Q: The target is a Spy/CpxP family protein refolding chaperone from Thiomicrorhabdus.

Target: MLKKWLFIGIMALTPAVQADDFKPSSPITALMPIVMDNLDRLHLTPAQLDKVRAISRDNFAKVEYINAQYHEIKSELKEITLDVDGDKSRALQLVNELGELDKQRMTLTVECAFGLKSLLTAEQYDEVIATLKFNQGN

Starting minibinder: SIRITKEELIAILRQGKAGAKTGLARGAFQAAIDAVERSPEPSMALADISRLLYRAIADYLRRQGEDDPEDLAAIFNTAQQLVFDFAVDKLKAQ

Predicted complex (target, then binder):
């Protein structure tokens, strides 16, 4: 009940719930935040821990690269949009580039989720899904 | 259940602050450090850490007038990755 009064940036209290709400058009549920927040409950072997860390680091590095490009293009689009003499054709080209970067971010979410699914046991995976559903309110 | 102490978490966040490339990011990491220092808990579970860090970083960025979702995501994801790396090492040491 207390959480319903949090302002916009705080109302999403867990990274897993925030990750799902963060993507305005994402058809893809992210699994890595669930694994990261519940790491000890999954009883991962040392080999599994190494693989999860490798997947997480690779995903983080690729996402950071895409986000840097996204930020630059979004800034240029804003400048053109606000300029009274801004070139509409260039602005629409930038929209296409932002769309391509969004596609790449969604692709990385899928690759990360399938990478996690392939390394977890059925029992561990069931725990991840149960936690996800609990966090989403079922 | 793995728990990370206040001292461990502050050290992790100082590493993040030292690696930050913008004044905005450095300020956000400092806000996270301050939030950890204000917490009465001597240690925290991973999900509670994520919640505290997200809240502290988001609050800082809002106070700076910086509510771009990409900035929030980049800074929080960096902090969470550092905590996650530490947690993996801690679990493997058990």
């Amino acid at each position: 009940m207390l959480k319903k009064w949090l302002f916009i940036g705080i109302m999403a209290l867990t990274p897993a719930v925030q990750a799902d709400d963060f993507k305005p058009s994402s058809p893809i549920t992210a699994l890595m935040p669930i694994v990261m927040d519940n790491l000890d409950r999954l009883h991962l072997t040392p080999a599994q821990l190494d693989k999860v860390r490798a997947i997480s680091r690779d995903n983080f590095a690729k996402v950071e690269y895409i986000n840097a490009q996204y930020h630059e293009i979004k800034s240029e689009l804003k400048e053109i949009t606000l300029d009274v003499d801004g070139d509409k054709s260039r602005a629409l080209q930038l929209v296409n580039e932002l769309g391509e970067l969004d596609k790449q971010r969604m692709t990385l979410t899928v690759e990360c989720a399938f990478g996690l699914k392939s390394l977890l046991t059925a029992e561990q995976y069931d725990e991840v899904i149960a936690t996800l559903k609990f966090n989403q309110g079922n | 259940s793995i728990r990370i102490t206040k001292e461990e978490l502050i050290a992790i966040l100082r590493q993040g602050k030292a690696g930050a490339k913008t004044g905005l990011a450095r300020g956000a990491f400092q806000a996270a450090i301050d939030a950890v220092e204000r917490s009465p808990e001597p240690s925290m579970a991973l999900a509670d850490i994520s919640r505290l860090l997200y809240r502290a970083i988001a609050d800082y960025l809002r106070r700076q007038g910086e509510d771009d979702p990409e900035d929030l995501a980049a800074i929080f994801n960096t902090a969470q990755q550092l905590v996650f790396d530490f947690a993996v090492d801690k679990l493997k040491a058990q």

A: All structures and outcomes here are computed predictions, plausible but unverified by measurement.

Q: Binder Ala47 rests against target Asp37, and binder Asp71 grazes target His71. Would isoleucine in place of Ala47, with phenylalanine in place of Asp71, be a gain or a loss for binding?

A: Neither is predicted, so the start remains the working design. The binder sits differently, with Ile47 against target Pro33 and Phe60, while Phe71 finds no steady partner.

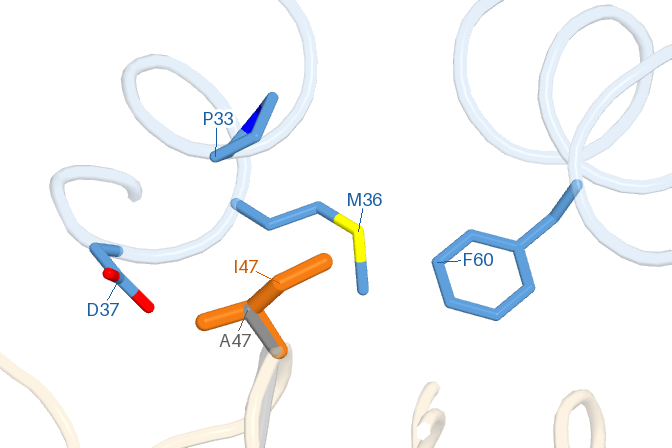
Isoleucine (orange) in place of Ala47 (gray), with the old binder overlaid on the new pose and target Pro33, Asp37 and Phe60 in blue. The close-ups each come from a single predicted structure, whose polar contacts are dashed; the discussion ignores those that don't recur across predictions.

Q: Binder Asp85 forms a salt bridge with target Arg57. Would glutamine in its place change binding?

A: Yes, predicted binding is far weaker, and no reliable pose emerges. Glutamine is polar but neutral, which suggests the negative charge matters.

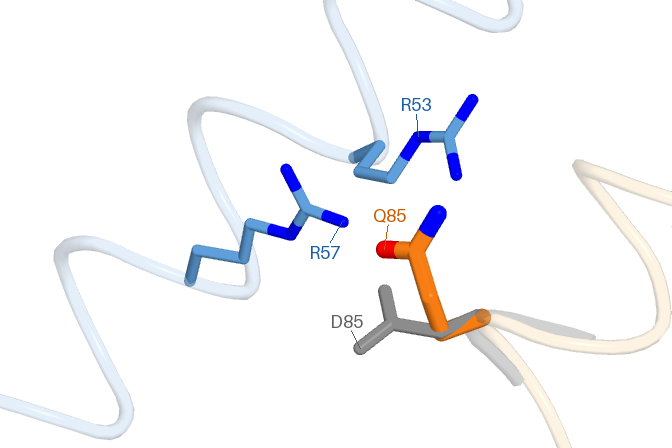
Glutamine in place of Asp85, overlaid on the earlier pose beside target Arg53 and Arg57.

Q: Binder Ser50 hydrogen-bonds to target Asp37, and binder Asp89 pairs with target Arg53. Does methionine in place of Ser50, with tryptophan in place of Asp89, favour or disfavour binding?

A: It strongly disfavours predicted binding, leaving the pose uncertain. Both mutations replace a polar partner with hydrophobic bulk, and either could be responsible.

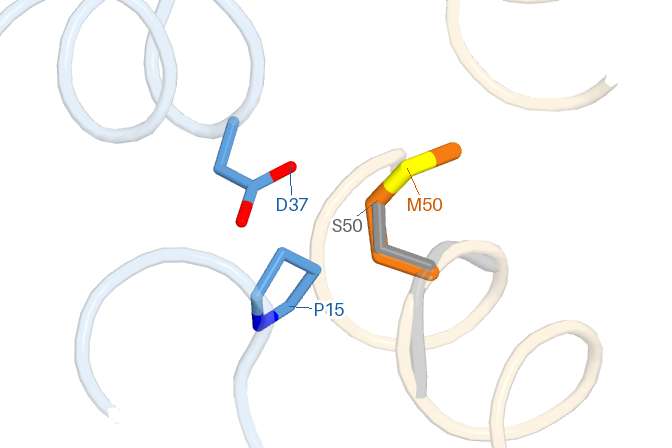
Methionine in place of Ser50, overlaid on the earlier pose beside target Pro15 and Asp37.

Q: Binder Tyr54 brushes target Gly9 and Ala12, while binder Phe76 has no stable contact. Does methionine in place of Tyr54, with tryptophan in place of Phe76, improve affinity?

A: No, modelled affinity is poorer. Met54 meets target Ala61 and Glu64, and Trp76 lies against target Arg57 and Phe60, hydrogen-bonding to the arginine's backbone. The binder shifts and its Ser1 loses a hydrogen bond to target Asp40, so the new contacts may come at the expense of overall fit.

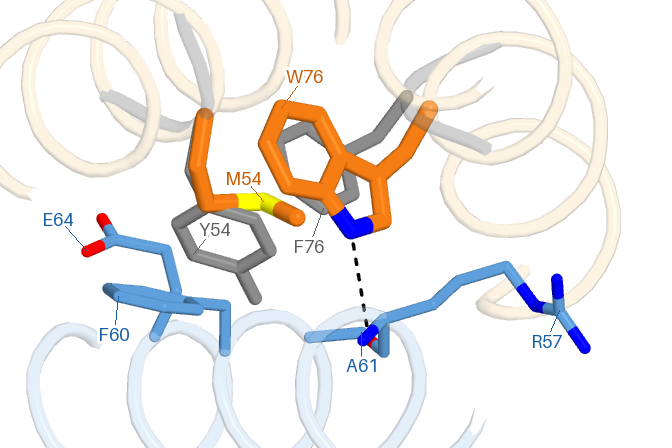
Methionine and tryptophan in place of Tyr54 and Phe76 near target Arg57, Phe60 and Glu64, with the old binder overlaid on the new pose.

Q: Binder Glu70 touches target Tyr70 and forms salt bridges with target Lys74 and Arg105. Say we put tyrosine in its place, and glycine in place of Asp89, the partner of target Arg53. Gain, loss or no real change?

A: A predicted loss. In a shifted pose, the new tyrosine contacts target Tyr70 and hydrogen-bonds to target Arg105, while Gly89 holds nothing. Losing salt bridges at both positions is the likely cost.

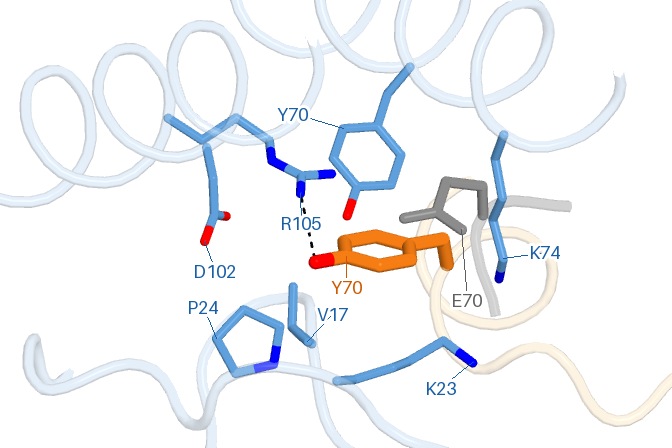
Tyrosine in place of Glu70, with target Tyr70, Lys74 and Arg105.

Q: Binder Leu46 leans on target Asp37, and binder Arg55 has no regular partner. True or false: phenylalanine in place of Leu46, with valine in place of Arg55, would cost some binding.

A: True, as modelled. The binder adopts another pose, with Phe46 on target Met36 and Phe60 and Val55 unengaged. The ring may fit the original arrangement poorly, though its effect is not isolated.

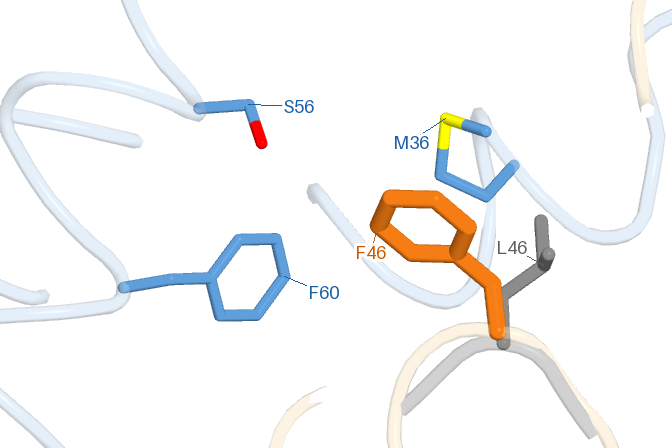
Phenylalanine in place of Leu46 near target Met36 and Phe60, with the old binder overlaid on the new pose.

Q: Binder Ile2 touches target Asp40 and shares a backbone hydrogen bond with it. Would valine in its place be a gain or a loss, alongside aspartate in place of Glu70, which bridges target Lys74 and Arg105?

A: Neither, by prediction, so the working design stays. The pose shifts and some contacts drop away, but Val2 still touches target Asp40 and Asp70 pairs with target Lys74. Keeping an acid at 70 may suffice.

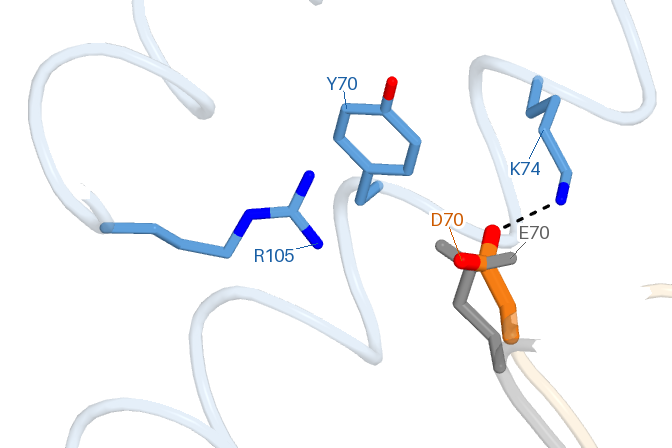
Aspartate in place of Glu70, with target Tyr70, Lys74 and Arg105.

Q: Binder Asp85 pairs with target Arg57, and binder Val88 lies against target Arg53. Would tyrosine in place of Asp85, with glutamate in place of Val88, alter binding?

A: Yes, it is expected to be much weaker, with no dependable pose. An acid at 88 apparently cannot stand in for the one removed at 85.

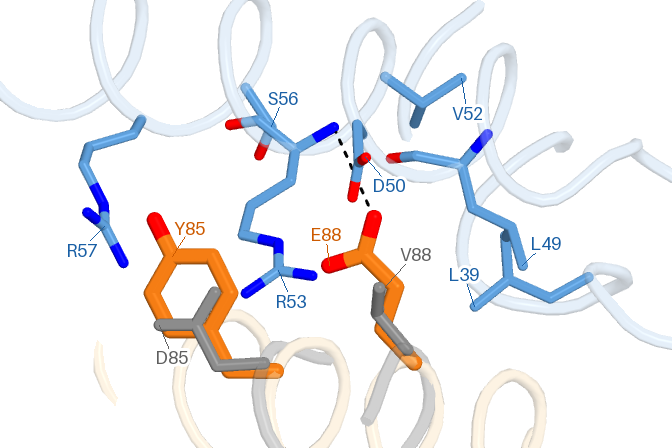
Tyrosine and glutamate in place of Asp85 and Val88, with target Leu49, Arg53 and Arg57.

Q: Binder Arg62 makes no lasting contact. Does glycine in its place favour binding, together with proline in place of Asp85, the partner of target Arg57?

A: The pair heavily disfavours computed binding, and the pose is unresolved. Besides removing the acid, it puts helix-destabilising residues into the third and fourth helices, which may compound the damage.

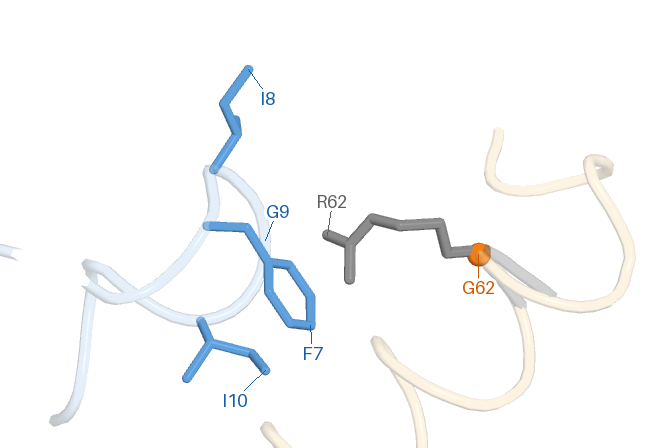
Glycine in place of Arg62, overlaid on the earlier pose beside target Phe7 through Ile10.

Q: Binder Asp68 pairs with target Lys74, while binder Gln81 hydrogen-bonds to target Ser56 and touches target Phe60. Does serine in place of Asp68, with methionine in place of Gln81, improve affinity?

A: No, predicted affinity is about equal, and neither is kept. The pose shifts, Ser68 grazes target His71, and binder Glu70 loses its bridge to target Arg105. Met81 lies across target Ser56, Arg57 and Phe60, perhaps offsetting the lost polar contacts.

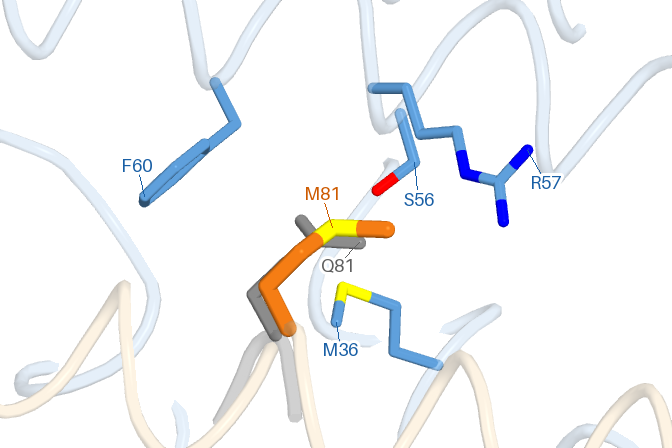
Methionine in place of Gln81, with target Ser56, Arg57 and Phe60.

Q: Binder Leu72 has no consistent target contact. Say we put phenylalanine in its place. Gain, loss or no real change?

A: A predicted gain, and this becomes the working design. Phe72 reaches target Ile10, and binder Gln81 now also touches target Arg57. The larger side chain probably adds hydrophobic contact.

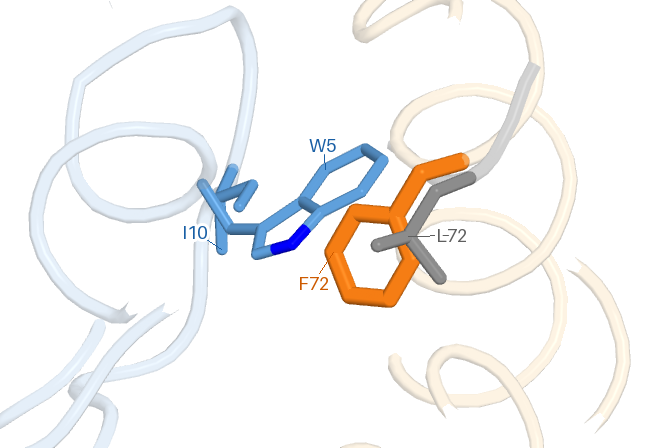
Phenylalanine in place of Leu72, with target Trp5 and Ile10.

Q: Binder Pro69 rests on target Ile8, and binder Val88 on target Arg53. True or false: threonine in place of Pro69, with tyrosine in place of Val88, would cost binding.

A: True, and the computed loss is large. Thr69 disengages, Tyr88 meets target Leu49 and Arg53, and the binder shifts, its Ser1 and Leu91 losing contact with target Asp40. Crowding at 88 or losing the proline could explain it.

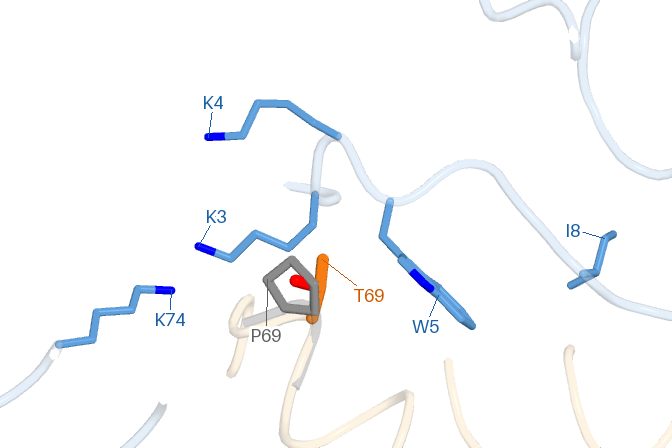
Threonine in place of Pro69, with target Trp5, Ile8 and Lys74.

Q: Binder Ile2 contacts target Asp40, while binder Ala74 lacks a steady partner. Would leucine in place of Ile2, with serine in place of Ala74, be a gain or a loss?

A: A modelled gain, and both join the working design. Leu2 keeps the contacts with target Asp40, although binder Ser1 loses its hydrogen bond there. Ser74 adds one to target Glu64, a plausible benefit, but neither mutation is tested alone.

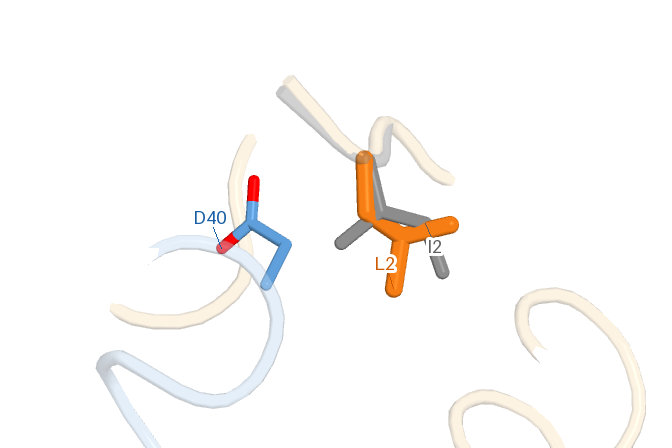
Leucine in place of Ile2, with target Asp40.

Q: Binder Glu70 now touches target Asn67 and Tyr70 while bridging target Lys74 and Arg105. Would phenylalanine in its place make any difference?

A: Yes, predicted binding is weaker. Phe70 settles against target Asn67 and His71 in a shifted pose. As with tyrosine, a ring seems a poor substitute for an acid facing positive charges.

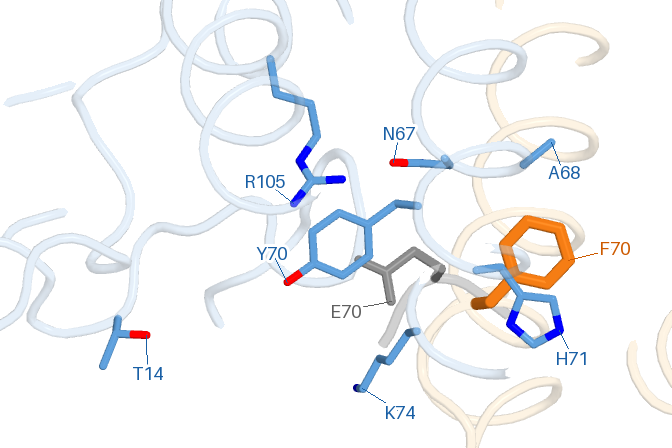
Phenylalanine in place of Glu70, with target Asn67, His71, Lys74 and Arg105.

Q: Binder Pro69 now only skims target Lys74. Does aspartate in its place favour or disfavour binding?

A: It does neither in the predictions, and is not kept. The pose shifts, but Asp69 also just skims that lysine, so its charge probably adds little.

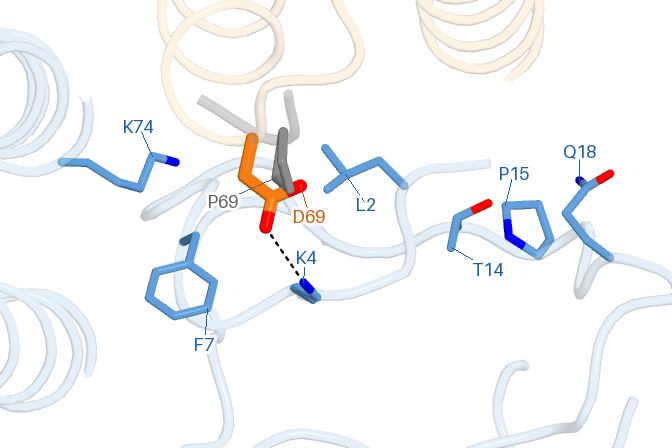
Aspartate in place of Pro69, with target Lys4, Phe7 and Lys74.

Q: Binder Tyr54 now brushes target Leu6 and Gly9. Binder Asp85 pairs with target Arg57 and shares a backbone hydrogen bond with target Arg53. Does glutamate in place of each improve affinity?

A: Yes, predicted affinity is better, and both are carried forward. Glu85 bridges both arginines, while Glu54 touches target Ala19, near the like charge of target Asp20. Binder Asp71 gains a hydrogen bond to target His71, though some packing on target Met36, Ser56 and Phe60 is lost. The longer acid at 85 may help, but the credit cannot be separated.

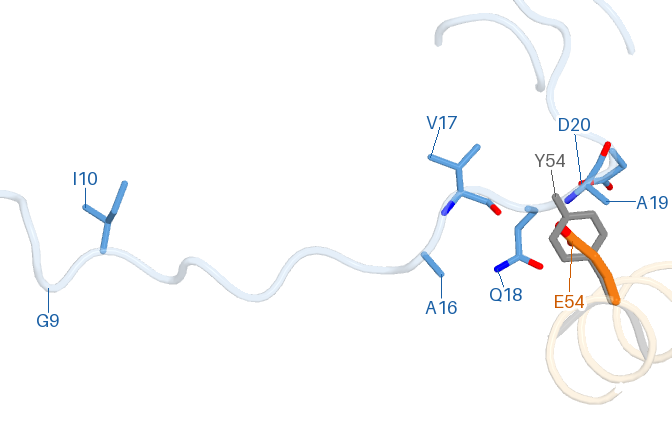
Glutamate in place of Tyr54, with target Gly9, Ala19 and Asp20.

Q: Say we put lysine in place of binder Glu85, which bridges target Arg53 and Arg57. Gain, loss or no real change?

A: A large predicted loss, with no trustworthy pose. The arginines probably repel the positively charged lysine.

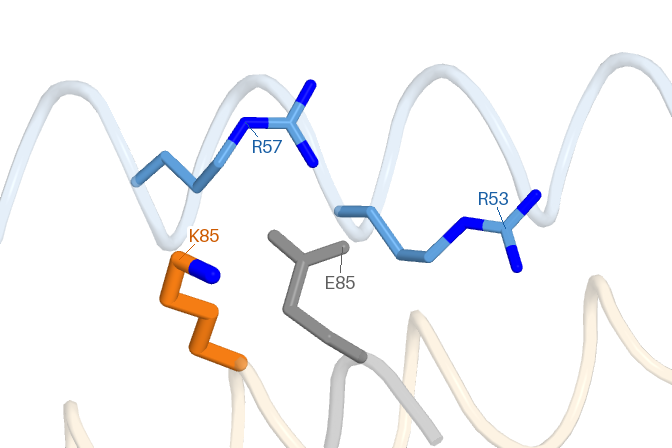
Lysine in place of Glu85, with target Arg53 and Arg57.

Q: Which design is best overall?

A: The one carrying Leu2, Glu54, Phe72, Ser74 and Glu85. It has a confidently modelled interface and is predicted to bind far better than the start.

Its sequence: SLRITKEELIAILRQGKAGAKTGLARGAFQAAIDAVERSPEPSMALADISRLLERAIADYLRRQGEDDPEDFASIFNTAQQLVFEFAVDKLKAQ

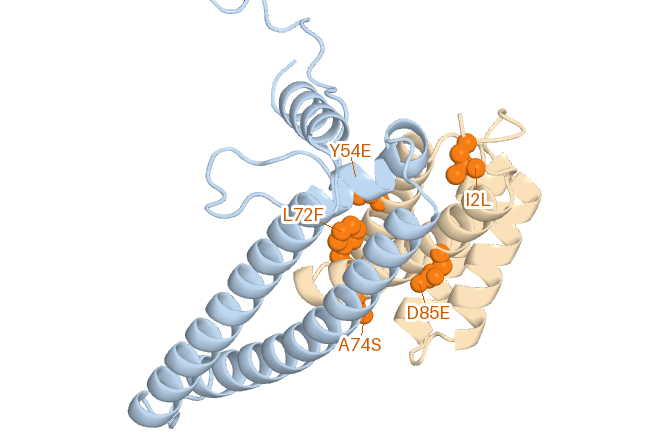
The final complex, with the target pale blue, the binder pale orange and side chains that differ from the start as orange spheres.

Q: What does this target want from a binder?

A: The predictions chiefly favour acids along the binder's fourth helix: at 85, facing target Arg53 and Arg57, and at 70, facing target Lys74 and Arg105. Paired mutations also suggest keeping binder Asp89 and the compact Val88.

On the binder, hydrophobic Phe84 and Leu91 cover the target patch around Met36, Leu39, Leu49 and Val52, though neither is varied. Binder Leu2 holds target Asp40, binder Leu46 and Ser50 meet target Asp37, and a small hydrogen-bonding residue at 74 may suit target Glu64. Phenylalanine is favoured at 72, although its contact with target Ile10 is absent from the final interface.

The predictions disfavour neutral or positive residues at 85 and aromatic rings at 70, and, less certainly, extra bulk at 88 or glycine and proline within the helices.